Q: The target is small ribosomal subunit protein bS6, from unclassified Candidatus Gracilibacteria.

Target sequence: MRQYELMMIVDPSLSAEDRTALVSEIETELSNVGAKIVETNHPGERELAYKIRGSLQGYYLLYTLEKESGDFLEAVKTFNIKPSIWRFMFVRTDA

Starting nanobody, numbered sequentially along the chain: DVQLQASGGGSVQAGGSLRLSCVASQNVSSAKYLGWYRQVPGSQRERVALILAGVTFYAGSVEGRFTISRDNAKNSIYLQMNNLKPEDSAVYYCRALYSSGYWGQGTQVTVSS

Co-folded model of the target and the binder:
């Protein structure tokens, strides 16, 4: 079992409904690639140090994940085509 | 190859303070991600603090007590730890992500009640 973190910045202008739908889509995709969400920490809207998509605000989503084996390539492809996901990174944290 | 040298750990009584330092062999200003993690034997490393896109984040158990910072001129990142508790006892590791991720060697923090 390997440990990872997923760190995301999403469009802060999403309505509460659209944000809930996006979060559900993200979490479904994590399940689809065999990742288990161990901890969720959604700090929410924060002032950025520099503009992203013309905005000085971003909405942060942070996840701690466990995954037995494999990679996140299919999740990366899915996240890259979603315009409301502005930045994301997977970071392995167990070694 | 980037090297991270952690220091500043030690033994303190509960309520005390420590400041951890981590000196990088490459400019910390070019890192995509800077953080501090901790690990107790038998457990996985847990994120304590991070800097991402210039914004700092903390684990709930340390928020209000710990502060991550960086000094670009000294190629260093710091963790100021105040009001320490016995449950903060762990090996603390700094991490920097450039094109690849690098860990410091760890520094032991022991908090006695």
């Amino acid at each position: 079992m390997r440990q990872y973190e997923l760190m995301m910045i999403v469009d802060p202008s999403l309505s509460a409904e659209d944000r809930t739908a996006l979060v559900s889509e993200i979490e479904t995709e994590l399940s689809n690639v065999g990742a288990k969400i161990v901890e969720t920490n959604h700090p929410g809207e924060r002032e950025l140090a520099y503009k992203i998509r013309g905005s000085l605000q971003g909405y942060y989503l942070l996840y701690t994940l466990e995954k037995e084996s494999g990679d996140f390539l299919e999740a990366v492809k899915t996240f890259n085509i979603k315009p409301s996901i502005w930045r994301f990174m997977f970071v392995r944290t167990d070694a | 190859d980037v090297q991270l040298q952690a220091s500043g750990g030690g033994s303190v009584q509960a309520g005390g303070s420590l400041r951890l330092s981590c000196v990088a062999s490459q400019n910390v200003s070019s890192a995509k991600y800077l953080g501090w993690y901790r690990q107790v034997p038998g457990s996985q490393r847990e994120r304590v603090a991070l800097i991402l896109a210039g914004v700092t984040f903390y684990a709930g158990s340390v928020e209000g007590r710990f502060t991550i910072s960086r000094d670009n001129a000294k190629n260093s990142i710091y963790l100021q730890m105040n009001n320490l508790k016995p449950e903060d006892s762990a090996v603390y590791y700094c991490r920097a992500l450039y094109s690849s991720g690098y860990w410091g060697q760890g520094t032991q923090v022991t908090v006695s009640s």

A: All structures and binding effects here are model predictions, and experiments might show otherwise.

Q: The first step changes the binder's arginine 95 to leucine, in CDR3. Could that cost it some grip on the target?

A: No, the predicted grip tightens. Arg95 hydrogen-bonds to the backbone of the target's Arg92, whereas leucine packs against the target's Val91. The binder's Leu97 also settles onto target Met89 and Val91, suggesting that this strand suits nonpolar partners. The variant becomes the current lead.

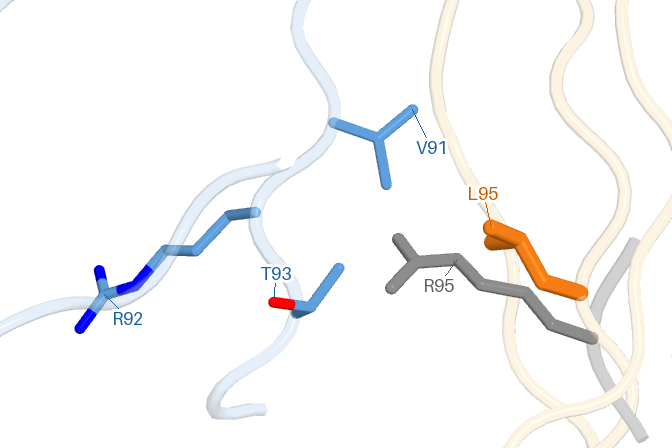
Arginine 95 to leucine, with the old side chain gray, the new one orange, and target Val91, Arg92 and Thr93 blue. The close-ups each come from a single predicted structure, whose polar contacts are dashed; the text counts only contacts that most of the models share.

Q: Are leucine 50 to asparagine and phenylalanine 57 to tyrosine, both in CDR2, together deleterious to binding?

A: Yes, they are predicted to be deleterious. Leu50 only grazes the target's Leu62, while asparagine hydrogen-bonds to target Tyr60. The ring at 57 keeps target Pro43 and Tyr60 but trades Arg46 for Leu62. The binder's Leu52 also loses its backbone hydrogen bond to Tyr60. Neither substitution can be blamed alone, and both are dropped.

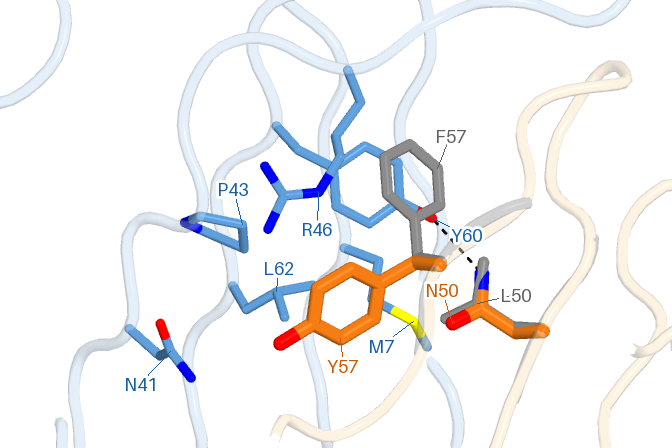
Leucine 50 to asparagine and phenylalanine 57 to tyrosine near target Pro43, Tyr60 and Leu62, with the old binder laid onto the new pose.

Q: With lysine 32 to glutamate, in CDR1, would the binder hold on more firmly?

A: No, about as firmly as before in the model. Lysine just brushes the target's Met89; glutamate forms a salt bridge with target Arg87 and a hydrogen bond to Tyr50. The cost of stripping water from charged groups may offset those bonds. The current lead stays.

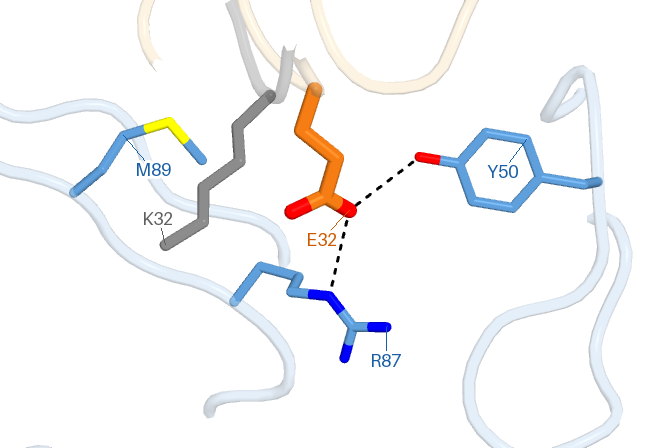
Lysine 32 to glutamate beside target Tyr50, Arg87 and Met89.

Q: Up, down or flat: how does valine 55 to isoleucine, with phenylalanine 57 to tyrosine, affect binding?

A: Sharply down, by prediction. In the current lead, both CDR2 residues rest on the target's Arg46 and Tyr60, and Phe57 also reaches its Pro43. The variant cannot be placed reliably, so its contacts are unknown. Both side chains grow, making crowding a possibility. The pair is discarded.

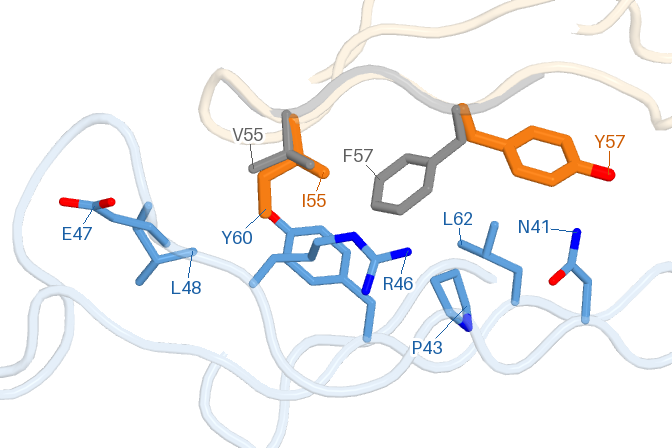
Valine 55 to isoleucine and phenylalanine 57 to tyrosine, laid onto the earlier pose near target Pro43, Arg46 and Tyr60.

Q: Would a variant with alanine 53 to glycine and valine 55 to phenylalanine be preferred over the current lead?

A: No, the current lead is predicted to bind better. Ala53, in CDR2, makes a backbone hydrogen bond with the target's Ala49 and packs on its Tyr50; glycine keeps neither. Phe55 covers target Pro43, Arg46 and Tyr60, while the binder's Phe57 loses the latter two. The new ring may displace its neighbor, though glycine's flexibility could also matter.

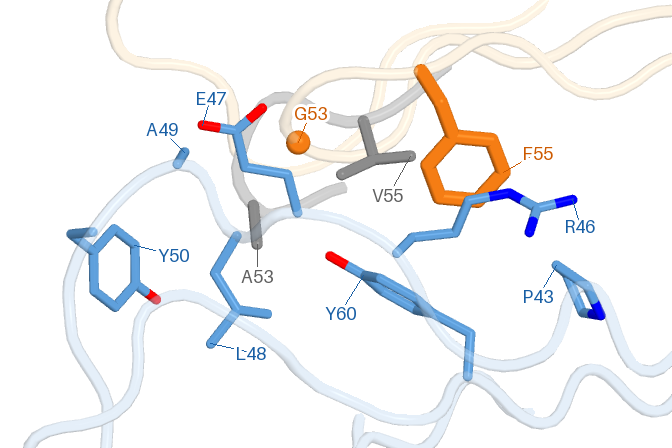
Alanine 53 to glycine and valine 55 to phenylalanine near target Pro43, Arg46, Ala49, Tyr50 and Tyr60.

Q: Could valine 28 to isoleucine, in CDR1, loosen the grip?

A: No, the modelled grip stays about as before. Neither side chain makes lasting contact with the target, so the extra carbon probably has little to act on. Valine stays.

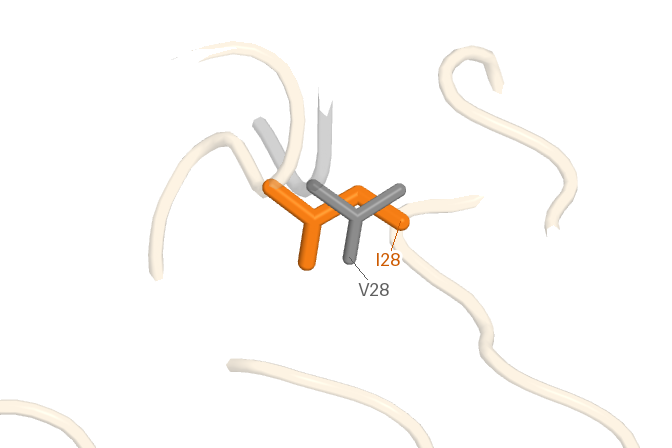
Valine 28 to isoleucine, with no target residue close enough to draw.

Q: Is it deleterious to combine alanine 53 to leucine with leucine 97 to tryptophan?

A: Yes, binding is predicted to weaken. Leu53 packs against the target's Ile9 and Tyr50 but lacks alanine's backbone bond to Ala49. Trp97 meets the same target residues as leucine, Met89 and Val91, so its bulk finds no new partner. Neither is kept.

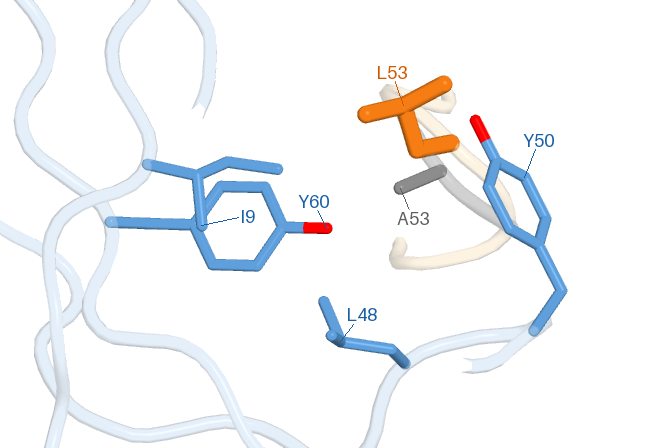
Alanine 53 to leucine near target Ile9, Leu48, Tyr50 and Tyr60.

Q: With alanine 53 to leucine alone, would the binder hold more firmly?

A: No, less firmly in the prediction, so this substitution is unfavorable by itself. Leucine now lies against the target's Arg87, giving up alanine's contacts with Ala49 and Tyr50. The binder's Leu52 loses its backbone bond to target Tyr60 too, suggesting that bulk here shifts the loop. Alanine remains.

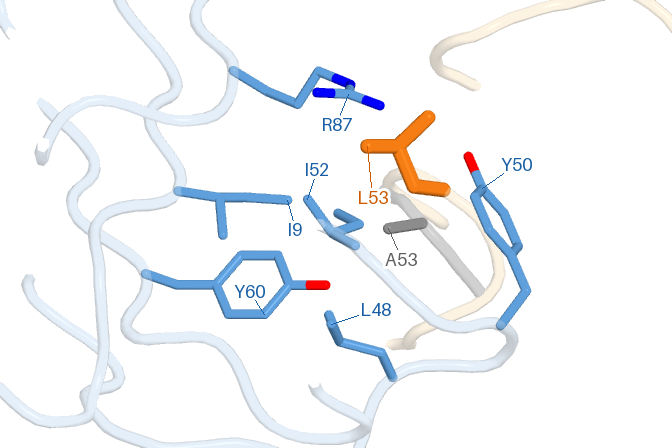
Alanine 53 to leucine near target Ile9, Tyr50, Tyr60 and Arg87.

Q: Up, down or flat for leucine 95 to glycine?

A: Down, as computed. Leucine packs against the target's Val91, and glycine has no side chain to do so. The binder's framework Tyr37 regains a hydrogen bond to target Glu5, but that appears insufficient to replace the nonpolar contact. Leu95 stays.

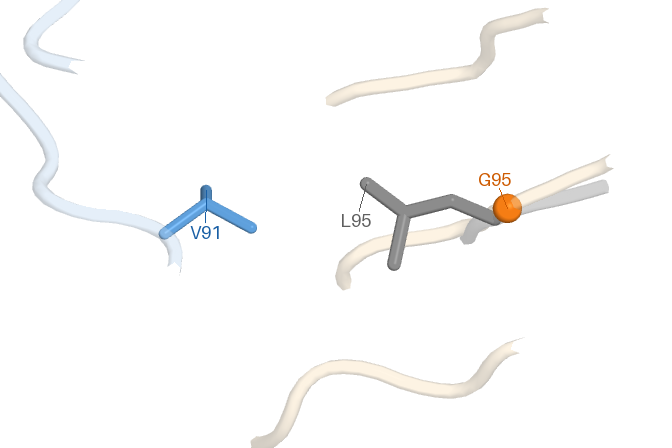
Leucine 95 to glycine beside target Val91.

Q: Would leucine 52 to valine, in CDR2, be preferred for engaging the target?

A: Yes, it is predicted to bind far better. Valine keeps leucine's packing against the target's Met7, Tyr60 and Met89, and the backbone bond to Tyr60. Elsewhere, the binder's Tyr33 gains a hydrogen bond to target Glu5 and packing on Met89 and Val91, while Phe57 loses target Arg46 and Leu97 loses Val91. The shorter, strand-favoring side chain may let the binder seat better. This becomes the current lead.

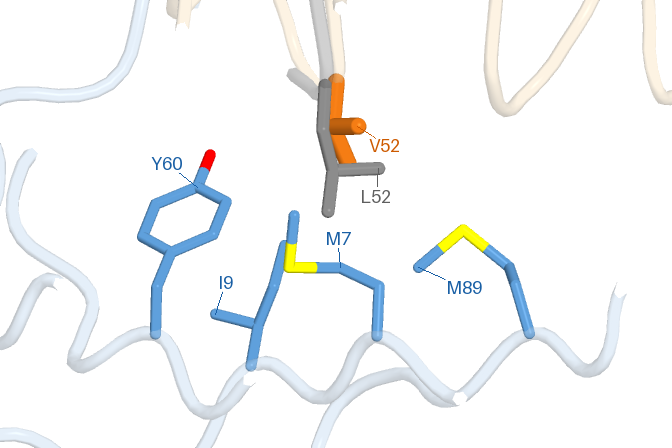
Leucine 52 to valine among target Met7, Ile9, Tyr60 and Met89.

Q: Could valine 55 to serine, with leucine 97 to phenylalanine, cost some grip?

A: Yes, the predicted grip loosens. Serine hydrogen-bonds to the backbone of the target's Glu47 and keeps Tyr60, but gives up valine's packing on Arg46 and Leu48. Phe97 touches target Val91 in place of Met89, and the binder's Val52 loses Met89 as well. Uncovering that methionine may contribute. Both substitutions are dropped.

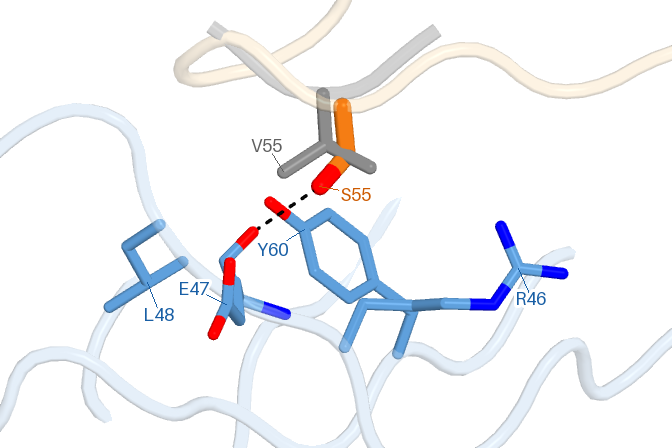
Valine 55 to serine near target Arg46, Glu47, Leu48 and Tyr60.

Q: Is valine 52 to glycine deleterious?

A: Yes, severely so in the model. Valine's contacts with the target's Met7, Tyr60 and Met89 disappear, and the binder's Tyr33 loses target Glu5 and Val91. A salt bridge appears between binder Glu63 and target Arg46 without rescuing the design. Position 52 seems to need a compact side chain that still fills the space, so valine stays.

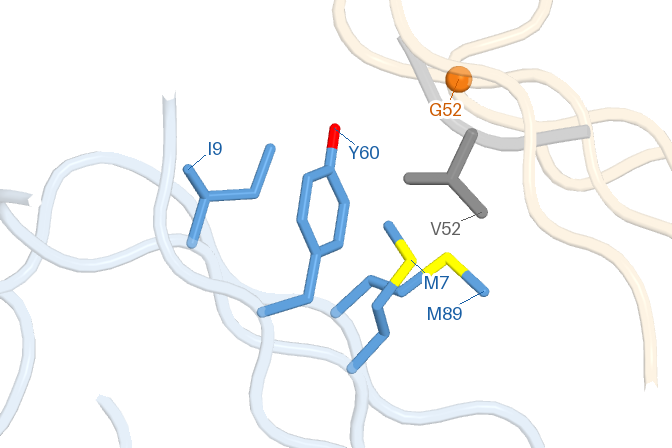
Valine 52 to glycine among target Met7, Ile9, Tyr60 and Met89.

Q: With valine 55 to leucine, would the binder hold more firmly?

A: No, it is expected to hold far less firmly. Valine nestles against the target's Arg46, Leu48 and Tyr60, while the leucine variant yields no trustworthy arrangement. Together with the isoleucine and phenylalanine variants, this suggests little room for anything larger than valine. The current lead stands.

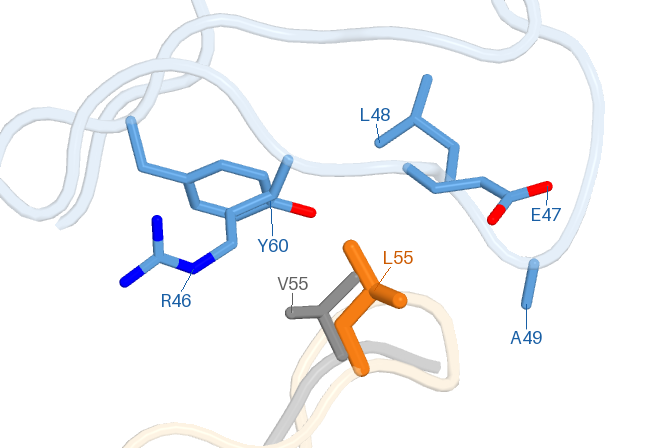
Valine 55 to leucine near target Arg46, Leu48 and Tyr60.

Q: Up, down or flat for lysine 32 to glutamate with threonine 56 to proline?

A: Up, by prediction. Glutamate trades lysine's packing on the target's Met89 for the Arg87 salt bridge and Tyr50 hydrogen bond. Neither residue at 56 touches the target steadily, though proline may stiffen CDR2. The binder's Phe57 regains target Arg46, while Ala53 loses its bond to Ala49 and its packing on Tyr50. Glutamate alone was neutral on an earlier lead and proline is untested alone, so credit goes to the pair. Both enter the current lead.

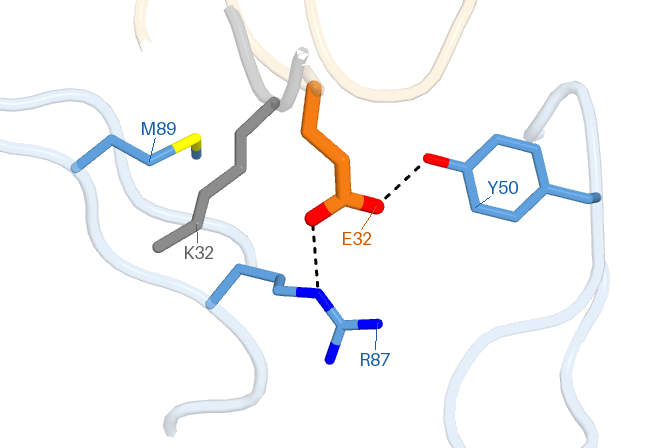
Lysine 32 to glutamate beside target Tyr50, Arg87 and Met89.

Q: Would phenylalanine 57 to serine be preferred over the current lead?

A: No, the current lead is predicted to bind far better. The ring spans the target's Met7, Pro43, Arg46 and Tyr60, and with serine the model finds no convincing placement. A small polar group presumably cannot replace that broad packing surface.

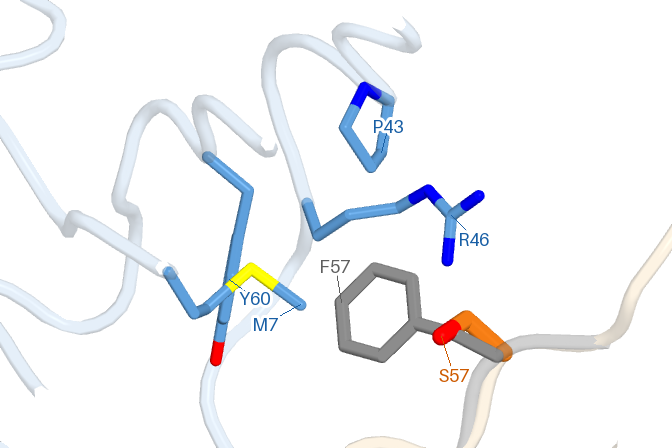
Phenylalanine 57 to serine, laid onto the earlier pose near target Met7, Pro43, Arg46 and Tyr60.

Q: Could tyrosine 33 to glutamine, in CDR1, with proline 56 to asparagine, cost some grip?

A: No, the computed grip is about unchanged. Tyrosine bonds to the target's Glu5 and packs on Met7, Met89 and Val91, which glutamine only skims. Position 56 still has no steady contact. The binder's Glu32 trades its polar bonds for packing on target Met89, and Ala53 recovers its bond to target Ala49. The contacts do not readily explain the tie, and the current lead stays.

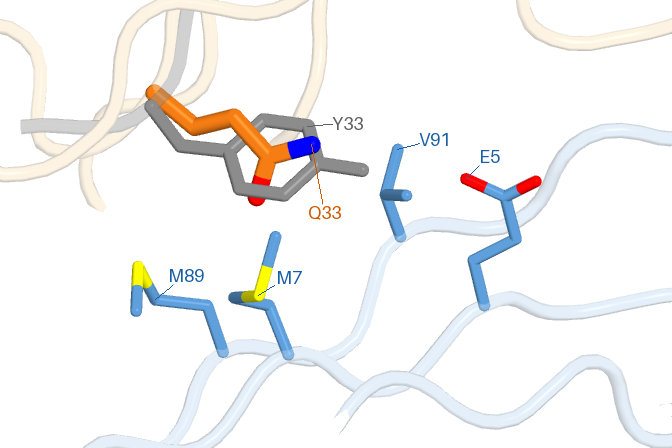
Tyrosine 33 to glutamine near target Glu5, Met7, Met89 and Val91.

Q: Is valine 55 to serine deleterious by itself?

A: No, it is predicted to be neutral. Serine exchanges valine's packing on the target's Arg46, Leu48 and Tyr60 for a hydrogen bond to the Glu47 backbone, and binder Ala53 again bonds to target Ala49. These may balance. The result hints that Phe97 caused the earlier paired loss, although the lead has changed since. Valine is retained.

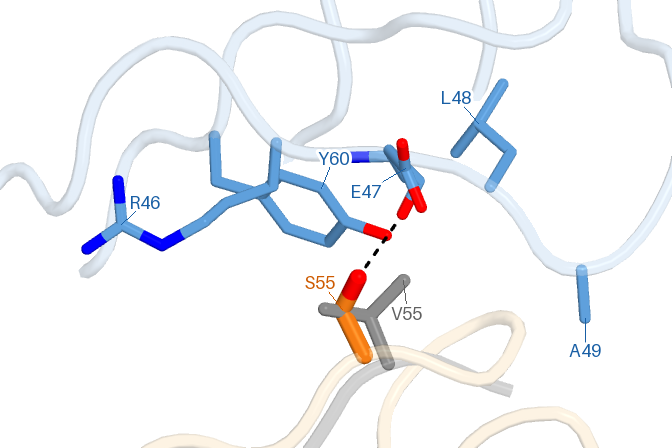
Valine 55 to serine near target Arg46, Glu47, Leu48, Ala49 and Tyr60.

Q: With tyrosine 33 to glutamate and glycine 54 to methionine, would the binder hold more firmly?

A: No, far less firmly in the model. Glu33 loses tyrosine's bond to the target's Glu5 and hardly reaches Met89 and Val91. Met54 packs on target Ala49 and Tyr50, which glycine only grazes, while binder Glu32 loses its polar bonds. Since the glutamine variant was tolerated, repulsion from Glu5 is a plausible cause, as is strain from replacing a loop glycine. Both are dropped.

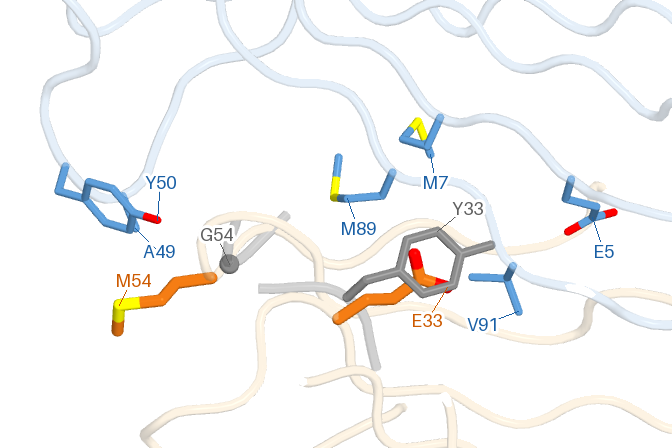
Tyrosine 33 to glutamate and glycine 54 to methionine near target Glu5, Ala49, Tyr50, Met89 and Val91.

Q: Up, down or flat for alanine 53 to asparagine with leucine 97 to lysine?

A: Steeply down, by prediction. Asparagine packs on the target's Tyr50, which alanine now only brushes. Lys97 keeps target Val91 but loses Met89. The binder's Glu32 loses its polar bonds, and Tyr33 loses target Met7. Bulk at 53 or charge beside a nonpolar patch could be responsible. Neither is kept.

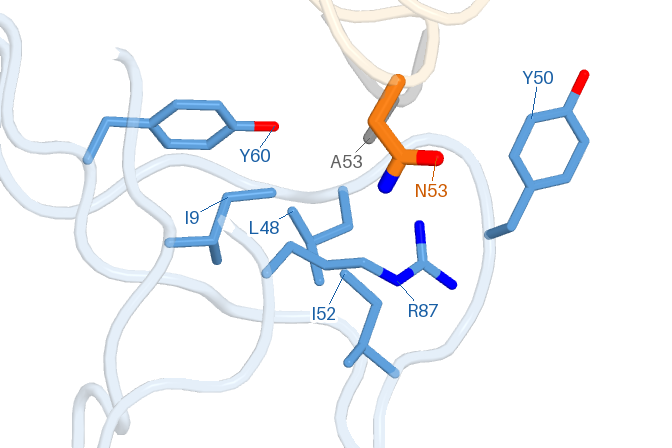
Alanine 53 to asparagine near target Ile9, Tyr50, Tyr60 and Arg87.

Q: Which design is best overall?

A: The current lead, predicted with a confident interface to bind far better than the start. It carries arginine 95 to leucine, leucine 52 to valine, lysine 32 to glutamate and threonine 56 to proline.

Final sequence: DVQLQASGGGSVQAGGSLRLSCVASQNVSSAEYLGWYRQVPGSQRERVALIVAGVPFYAGSVEGRFTISRDNAKNSIYLQMNNLKPEDSAVYYCLALYSSGYWGQGTQVTVSS

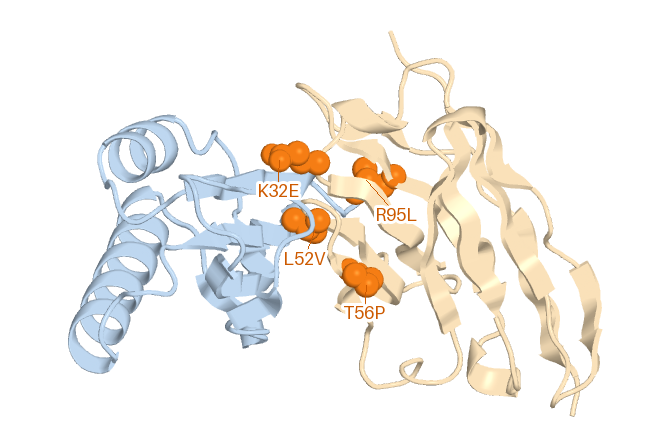
The final complex, with the target pale blue, the binder pale orange and the changed side chains as orange spheres.

Q: What does this target want from a binder?

A: The predictions favor well-fitted nonpolar cover for the target's Met7, Tyr60, Met89 and Val91. On the binder, that means valine at 52, phenylalanine at 57, and leucines at 95 and 97. Small residues suit 53 and 55: alanine at the first, valine or serine at the second.

Around this core, binder Tyr33, Tyr37 and Arg47 make polar bonds to target Glu5, though a variant with glutamine at 33 fares about as well. Binder Glu32 pairs with target Arg87, but shows a gain only alongside Pro56.

The predictions disfavor glycine at 52 or 95, serine at 57, and added bulk at 53 or 55. Tyrosine at 57, glutamate at 33, and aromatics or lysine at 97 also fare poorly, though each appears only in combination.